# A minibinder on the loops of a Streptomyces PASTA domain-containing protein

The surface this binder covers on its target, a PASTA domain-containing protein from Streptomyces, is made mostly of loops. One loop presents tryptophan, leucine and methionine side chains along with exposed backbone, and positively charged residues lie around it.

Target sequence: MPNFVGMGLQSAQDAAQKQGFYVLKSHDASGRARFQAFDRNWQVCSQNLKAGQVVPTDTELDFGAVKLDETCPAHDQKAPSAAGGTMPDFRGKSVKAARQTLDSSTSITVNDATGASRWVLMESNWQVCTQKPAAGAKLHGQPVTLDAVKFEEHCP

Starting minibinder, 77 residues: MKARIERSKEGGRSKYRLKPEKSGDRDTIVFIFKMMIGFDMSLEEIRKMLREFPEAYLEEVIDILKEAGIEVEIVDV

Structure prediction before any mutation:
Amino acid sequence: MPNFVGMGLQSAQDAAQKQGFYVLKSHDASGRARFQAFDRNWQVCSQNLKAGQVVPTDTELDFGAVKLDETCPAHDQKAPSAAGGTMPDFRGKSVKAARQTLDSSTSITVNDATGASRWVLMESNWQVCTQKPAAGAKLHGQPVTLDAVKFEEHCP
Amino acid sequence: MKARIERSKEGGRSKYRLKPEKSGDRDTIVFIFKMMIGFDMSLEEIRKMLREFPEAYLEEVIDILKEAGIEVEIVDV
Repeated sequence: MPNFVGMGLQSAQDAAQKQGFYVLKSHDASGRARFQAFDRNWQVCSQNLKAGQVVPTDTELDFGAVKLDETCPAHDQKAPSAAGGTMPDFRGKSVKAARQTLDSSTSITVNDATGASRWVLMESNWQVCTQKPAAGAKLHGQPVTLDAVKFEEHCP
Repeated sequence: MKARIERSKEGGRSKYRLKPEKSGDRDTIVFIFKMMIGFDMSLEEIRKMLREFPEAYLEEVIDILKEAGIEVEIVDV
């Protein structure tokens, strides 16, 4: 298994294909769940298969990546888990990651925490500041409210 | 790709309309929005939103266009 860390995402995928790996995936290593429209705009931070490991080429190879102008996190930032039916702590996580964690039938209201009443559309660009229900609350299908700001902004 | 956002005043409120430079560009922009919006919104709903949207959506519409590398300008009509 080659070391792809530090390569451009497109170059890493091309090199992996030349090595015979045909089950290729990528994800946002920041945990924001951004859509990776152009893989040439991303850089590899992590790979799920250890460099030097001997694996069959039908094994899934998954790259964690961030944009070229970003710094790789020390570890992939994982979405919190709703396992056990309790409300995760979404503070600092993207609104999109929070929605992906909760059951798909959950009613989620997202508010601009600055009070400017901006509408939240690109949820991967907004971080959670506060949540209802609070972290640790038991989930039973109740409505969820998230107050959020852009990642470049500070929570009030 | 280039797009224009037309701003008009209606009863003291601003309304905005996305005008792609080329007719085929609208379908591409609608698809890009589908991929970037964080909740389930149909292609038809997105198309309708982009035909006319209120001030509250403007910043996010611009941000999505810029993220996709689409040059955008706002013009008064």

Every structure and binding verdict here comes from computation, not experiment.

At the start, the binder's third helix lies against the target loop that runs from S117 to M122, with its acidic residues reaching the target's K67, R118 and K150. The end of the binder's first helix and the loop after it also meet the target's L121 and M122. Each mutant is made from the best design so far and compared with it.

## Around the target's L121

The mutant F39E+E60W alters two binder residues that rest against the target's L121. F39 sits in the loop, while E60, in the third helix, also hydrogen-bonds to the target's W126 and the backbone of L121 and M122, and pairs with K150. The result is a large predicted loss, with no reliable bound structure. A charge beside leucine and a bulky ring in a polar site could each be responsible.

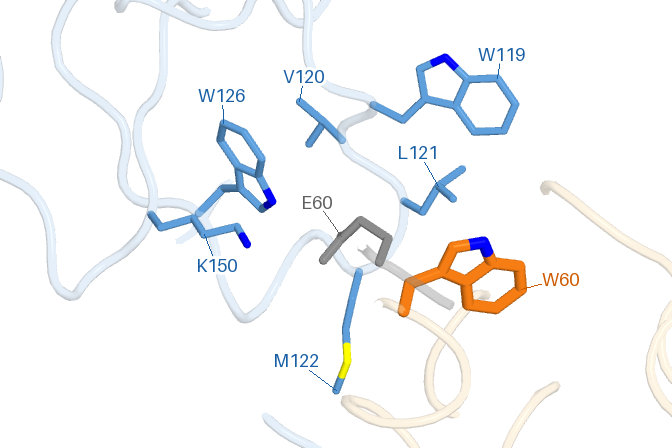
E60W is shown with the old side chain in gray, the new one in orange, and target residues, including L121, M122, W126 and K150, in blue. The close-ups each come from a single predicted structure, whose polar contacts are dashed; the text goes by what most predictions agree on, which may be fewer bonds.

I37L+F39M changes the binder's I37, a first-helix residue that only grazes the target's L121, together with F39, which lies against it. This mutant is predicted to bind far more weakly, and its placement is uncertain. Both replacements are hydrophobic, which suggests that shape matters here as well as greasiness.

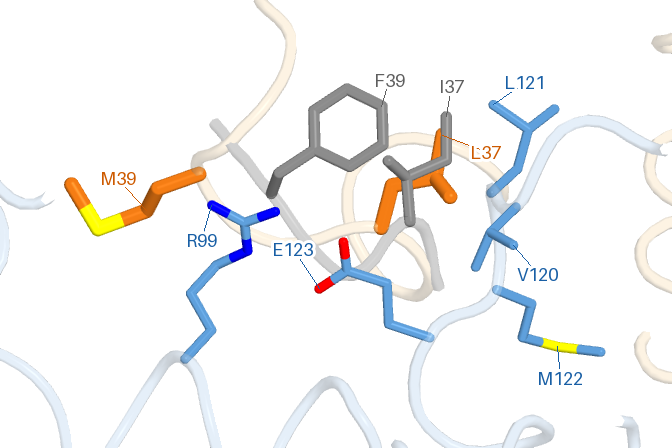
I37L+F39M is laid onto the earlier design's pose, near the target's R99, L121 and E123.

G38K adds a side chain to a binder loop glycine whose backbone hydrogen-bonds to the target's R99 and to the backbone of L121. Predicted affinity decreases, and no dependable complex emerges. Glycine may allow a turn that lysine adopts less readily.

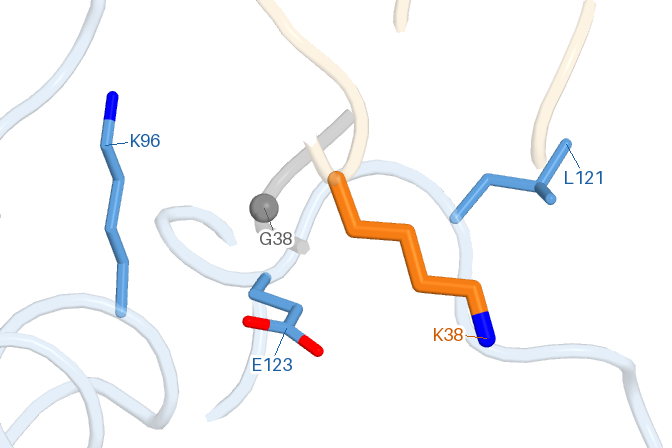
G38K is shown with the target's K96, L121 and E123.

## The acidic face of the third helix

E59D+E60I shortens the binder's E59, which forms salt bridges with the target's R118 and K150, and replaces the hydrogen-bonding E60 with a branched hydrocarbon. By the model, the mutant is less likely to bind. Its contacts cannot be assigned, but aspartate has less reach, and an isoleucine side chain cannot hydrogen-bond.

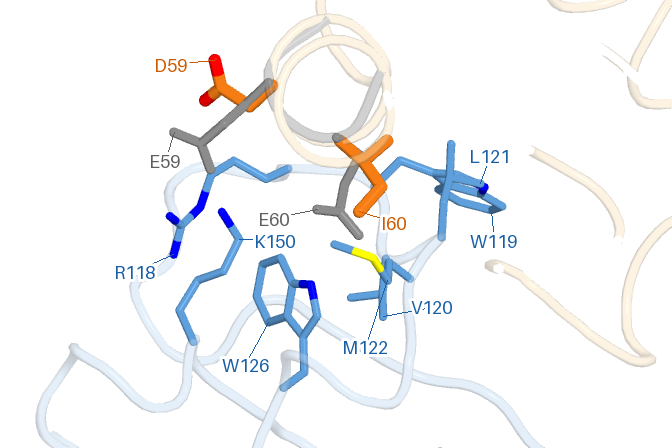
E59D+E60I is overlaid on the earlier design's pose, among target residues including R118, L121, W126 and K150.

E60L changes only the glutamate that engages the target's loop backbone, W126 and K150. It is predicted to impair binding and leaves the docking unresolved. Despite the hydrophobic residues nearby, leucine probably covers polar target groups without offering them a partner.

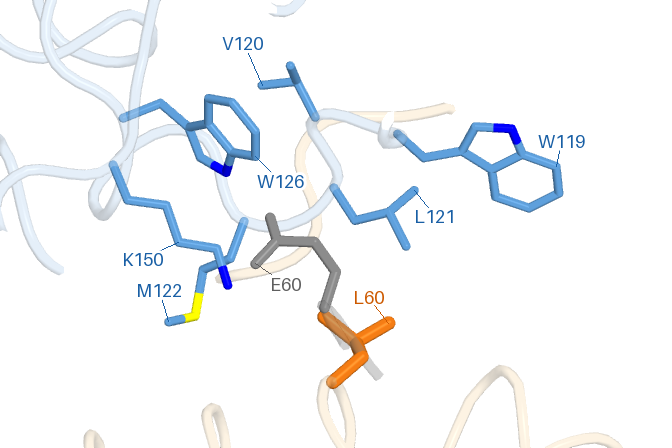
E60L appears beside the target's L121, M122, W126 and K150.

E59R+E67K reverses two binder charges: E59 pairs with the target's R118 and K150, while E67 pairs with the target's K67 and leans on M122. Predicted affinity falls sharply. No convincing complex is found, and repulsion from the target's basic residues is a likely cause, though neither mutation is tested alone.

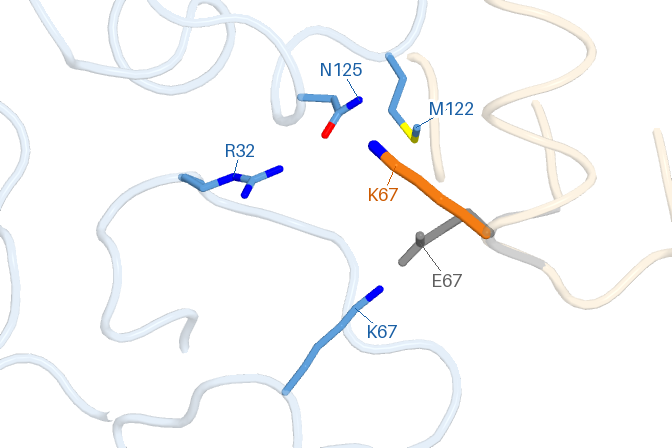
E67K is laid onto the earlier design's pose, with the target's R32, K67, M122 and N125.

E60D+D63P shortens the binder's E60 and puts proline in place of D63, both of them salt-bridge partners of the target's K150. The model makes this mutant much less likely to bind and cannot place it with confidence. Proline may disrupt the helix, so the result says little about aspartate itself.

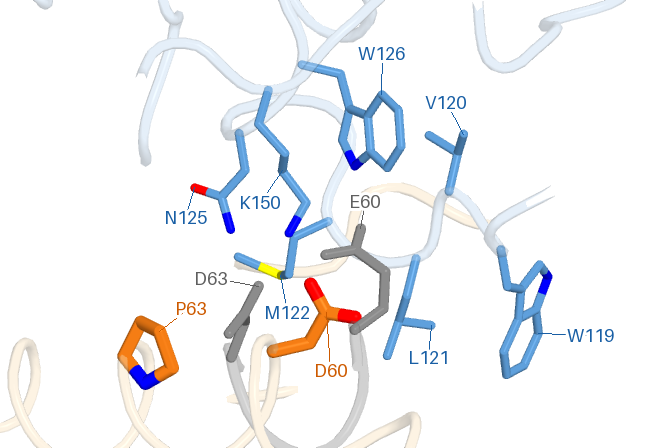
E60D+D63P is shown with target residues including M122, N125, W126 and K150.

E60S puts a small hydroxyl side chain in place of the glutamate that bonds to the target's W126, K150 and loop backbone. The mutant is predicted to bind more tightly and becomes the best design so far. S60 gives up those bonds, stays against the target's L121, and hydrogen-bonds to the backbone of W119 instead. The binder's E59 also ends up near the like-charged target E153. Serine may let the helix settle against the loop while still satisfying its backbone, which the leucine side chain could not do.

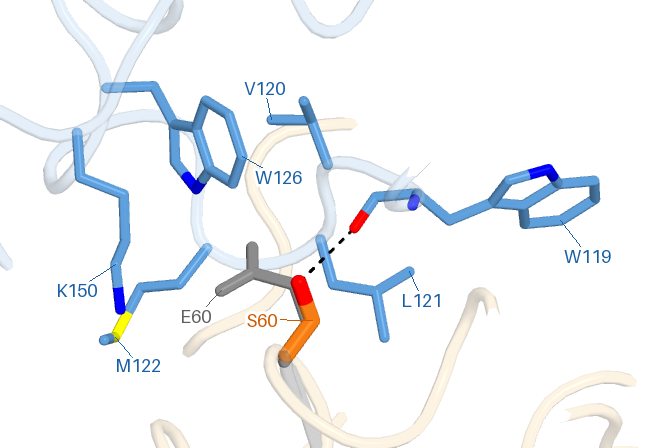
E60S is shown with the target's W119 through M122, W126 and K150.

## The flanks of the central loop

With S60 in place, F39Y+E67S alters the binder's F39, now touching the target's R99, L121 and E123, and E67, which meets the target's K67 and M122. A large predicted loss follows, without a trustworthy bound arrangement. Serine is probably too short to replace the glutamate's contacts, and the tyrosine hydroxyl may fit poorly.

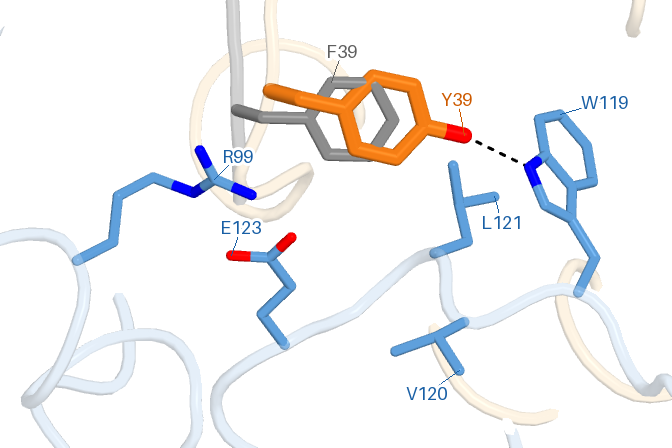
F39Y appears with target residues including R99, L121 and E123.

Y57M+D63W replaces two third-helix residues: Y57, which lies against the target's W119, and D63, which pairs with K150. The mutant is predicted to bind much more weakly. Its contacts are uncertain, but losing an aromatic partner for tryptophan and an acid for lysine could both contribute.

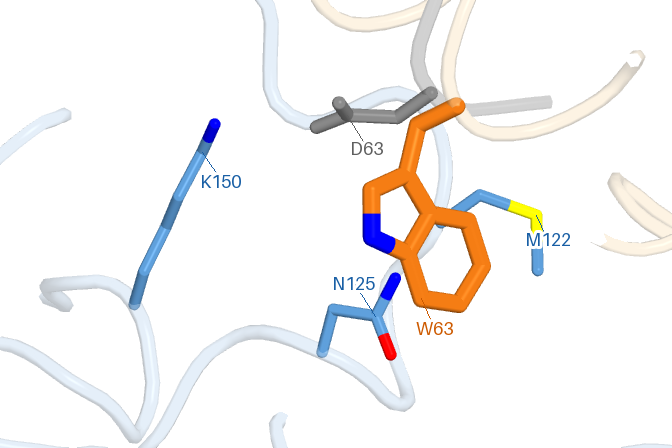
D63W is shown with the target's M122, N125 and K150.

M35F+A68I enlarges the binder's M35, in the first helix against the target's F35, and A68, a third-helix residue that just brushes the target's F38. Predicted affinity decreases greatly, and no clear binding mode remains. Crowding is possible, but the contacts do not explain the result.

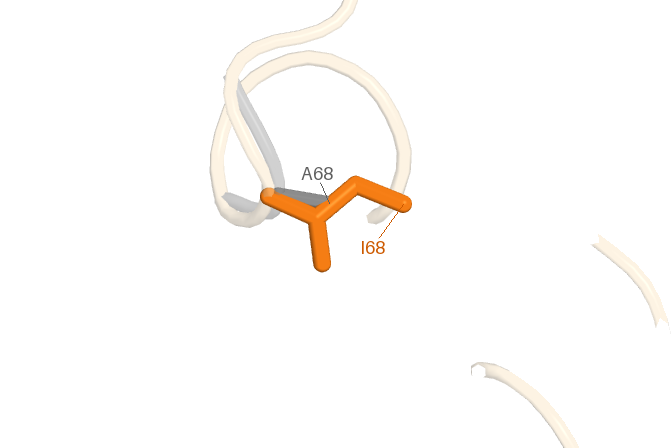
A68I is laid onto the earlier design's pose, with no target residue close enough to draw.

D40R lengthens a binder loop residue that has no consistent target contact and reverses its charge. The mutation is predicted to impair binding. The arginine pairs with the target's E123 and hydrogen-bonds to the backbone of L121, but lies against the positive R99. The binder's I37 gains contact with L121, while G38 loses its backbone bond to that residue and F39 parts from both L121 and E123. The new contacts apparently do not repay the displaced ones and the repulsion.

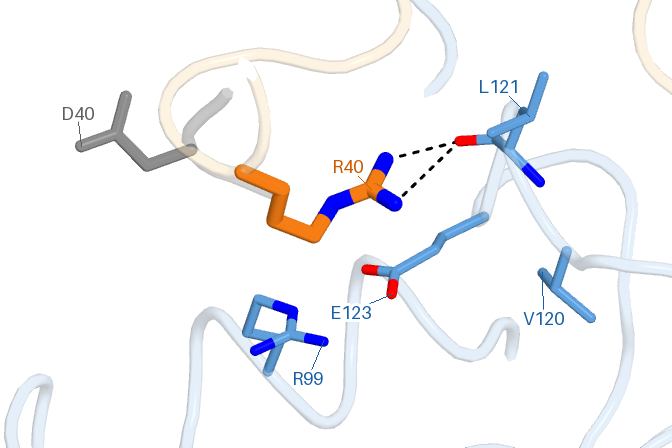
D40R is shown with the target's R99, V120, L121 and E123.

Y57Q+D63M removes the binder's ring beside the target's W119 and its acid beside K150. By the model, binding becomes far less likely, with no settled position on the target. As with Y57M+D63W, this suggests that at least one of the original side chains matters, without showing which.

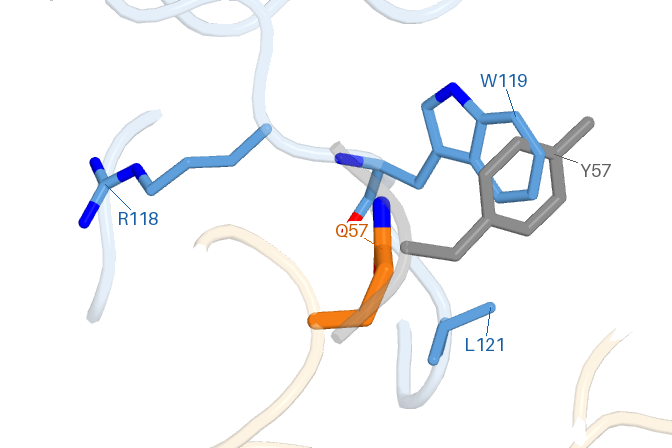
Y57Q appears beside the target's R118, W119 and L121.

## The end of the first helix and the target's K150

I37V trims one carbon from the binder isoleucine that lightly touches the target's L121. The predicted loss is large, and the complex is poorly defined. So faint a contact does not explain this. Isoleucine may support the binder's own structure next to the loop, which would also fit I37L+F39M.

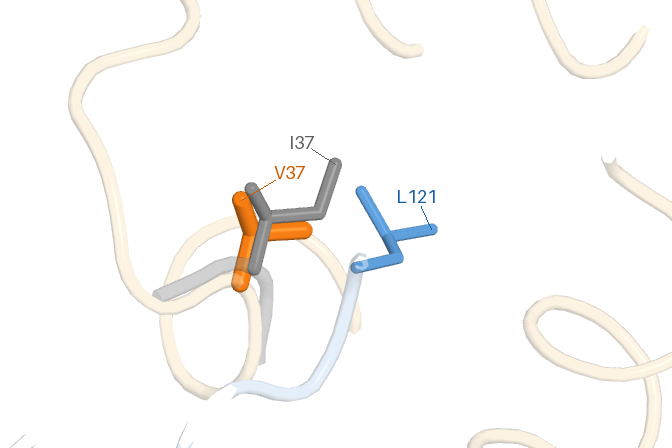
I37V is shown with the target's L121.

M36F+E59S changes the binder's M36, which rests on the target's M122, and E59, which pairs with R118 and K150 but sits near the acidic E153. Predicted affinity increases, and both mutations are carried forward. F36 keeps the M122 contact and also reaches the target's F35 and A37, while S59 hydrogen-bonds to K150. Elsewhere, the binder's A56 settles against the target's W119, and D63 gains a hydrogen bond to N125. The ring may fill space between two target loops, and serine may ease repulsion from E153, but their contributions cannot be separated.

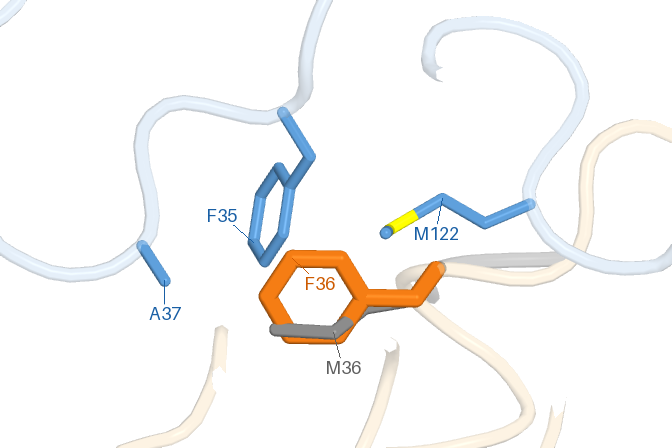
M36F is shown with the target's F35, A37 and M122.

## The binder's loops at the rim

D40R+G69E changes two binder loop residues, neither in regular contact with the target. This mutant is predicted to bind more tightly and becomes the best design so far. E69 lies against the target's F38, forms a salt bridge with the target's R40 and hydrogen-bonds to N41. The binder's own R40 again meets the target's R99, L121 and E123. Binder I37 gains contact with L121 as G38 and F39 lose theirs, and F36 leaves the target's A37. Since D40R alone gives a predicted loss, G69E is the likelier source of the gain, although that comparison involves an earlier design.

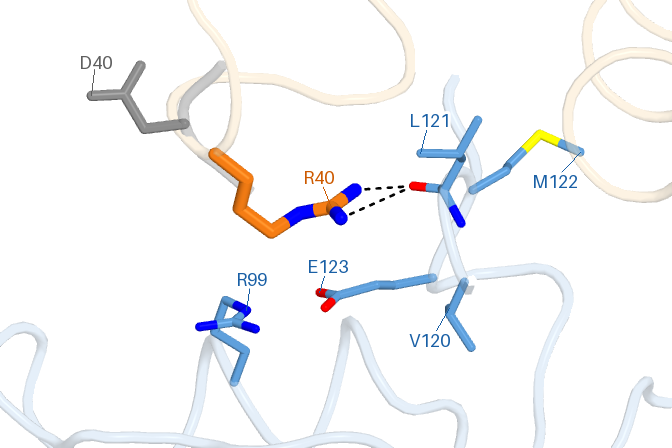
D40R appears with target residues including R99, L121, M122 and E123.

E69W substitutes a large aromatic side chain for the binder glutamate that meets the target's F38, R40 and N41. The mutant is predicted to bind more weakly, so E69 stays. Tryptophan touches F38 and N41 but makes neither the salt bridge nor the hydrogen bond, suggesting that this site rewards polar pairing more than bulk.

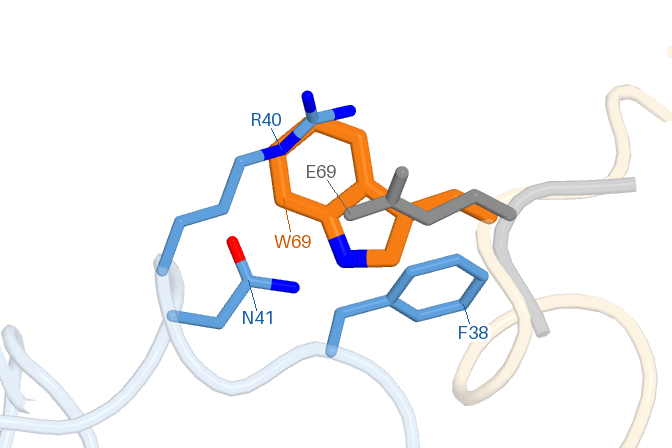
E69W is shown with the target's F38, R40 and N41.

## The whole interface

The best design overall carries M36F+D40R+E59S+E60S+G69E. It is predicted to bind far more tightly than the starting design, and its interface is modelled with confidence.

Final sequence: MKARIERSKEGGRSKYRLKPEKSGDRDTIVFIFKMFIGFRMSLEEIRKMLREFPEAYLSSVIDILKEAEIEVEIVDV

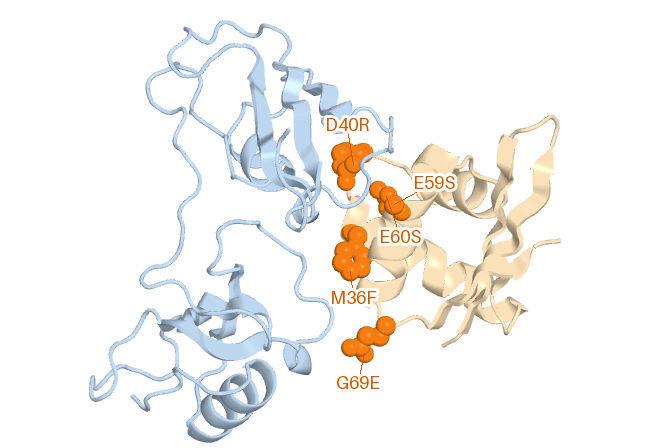
The final complex is shown with the target in pale blue, the binder in pale orange, and side chains that differ from the start as orange spheres.

The predictions favor a binder that covers the target's exposed hydrophobic side chains. Binder I37 and M49 meet the target's L121, F36 and I64 meet M122, M35 and F36 meet the target's F35, and Y57 meets W119. Within that cover, the backbone of W119 takes hydrogen bonds from the binder's A56 backbone and from a small polar side chain, serine, at position 60.

Around the edge, the predictions favor acids at binder positions 63, 67 and 69, facing the target's K150, K67 and R40 respectively, while a neutral serine serves at 59. Arginine at binder position 40 is accommodated but shows no predicted benefit alone. The models argue against hydrophobic bulk at 60 or 69, lysine for G38 and even valine for I37. On the less specific evidence of paired mutations, they also discourage replacing F39 or Y57, enlarging 35 and 68, putting proline in the third helix, and turning positive charges at 59 and 67 toward the target's basic residues.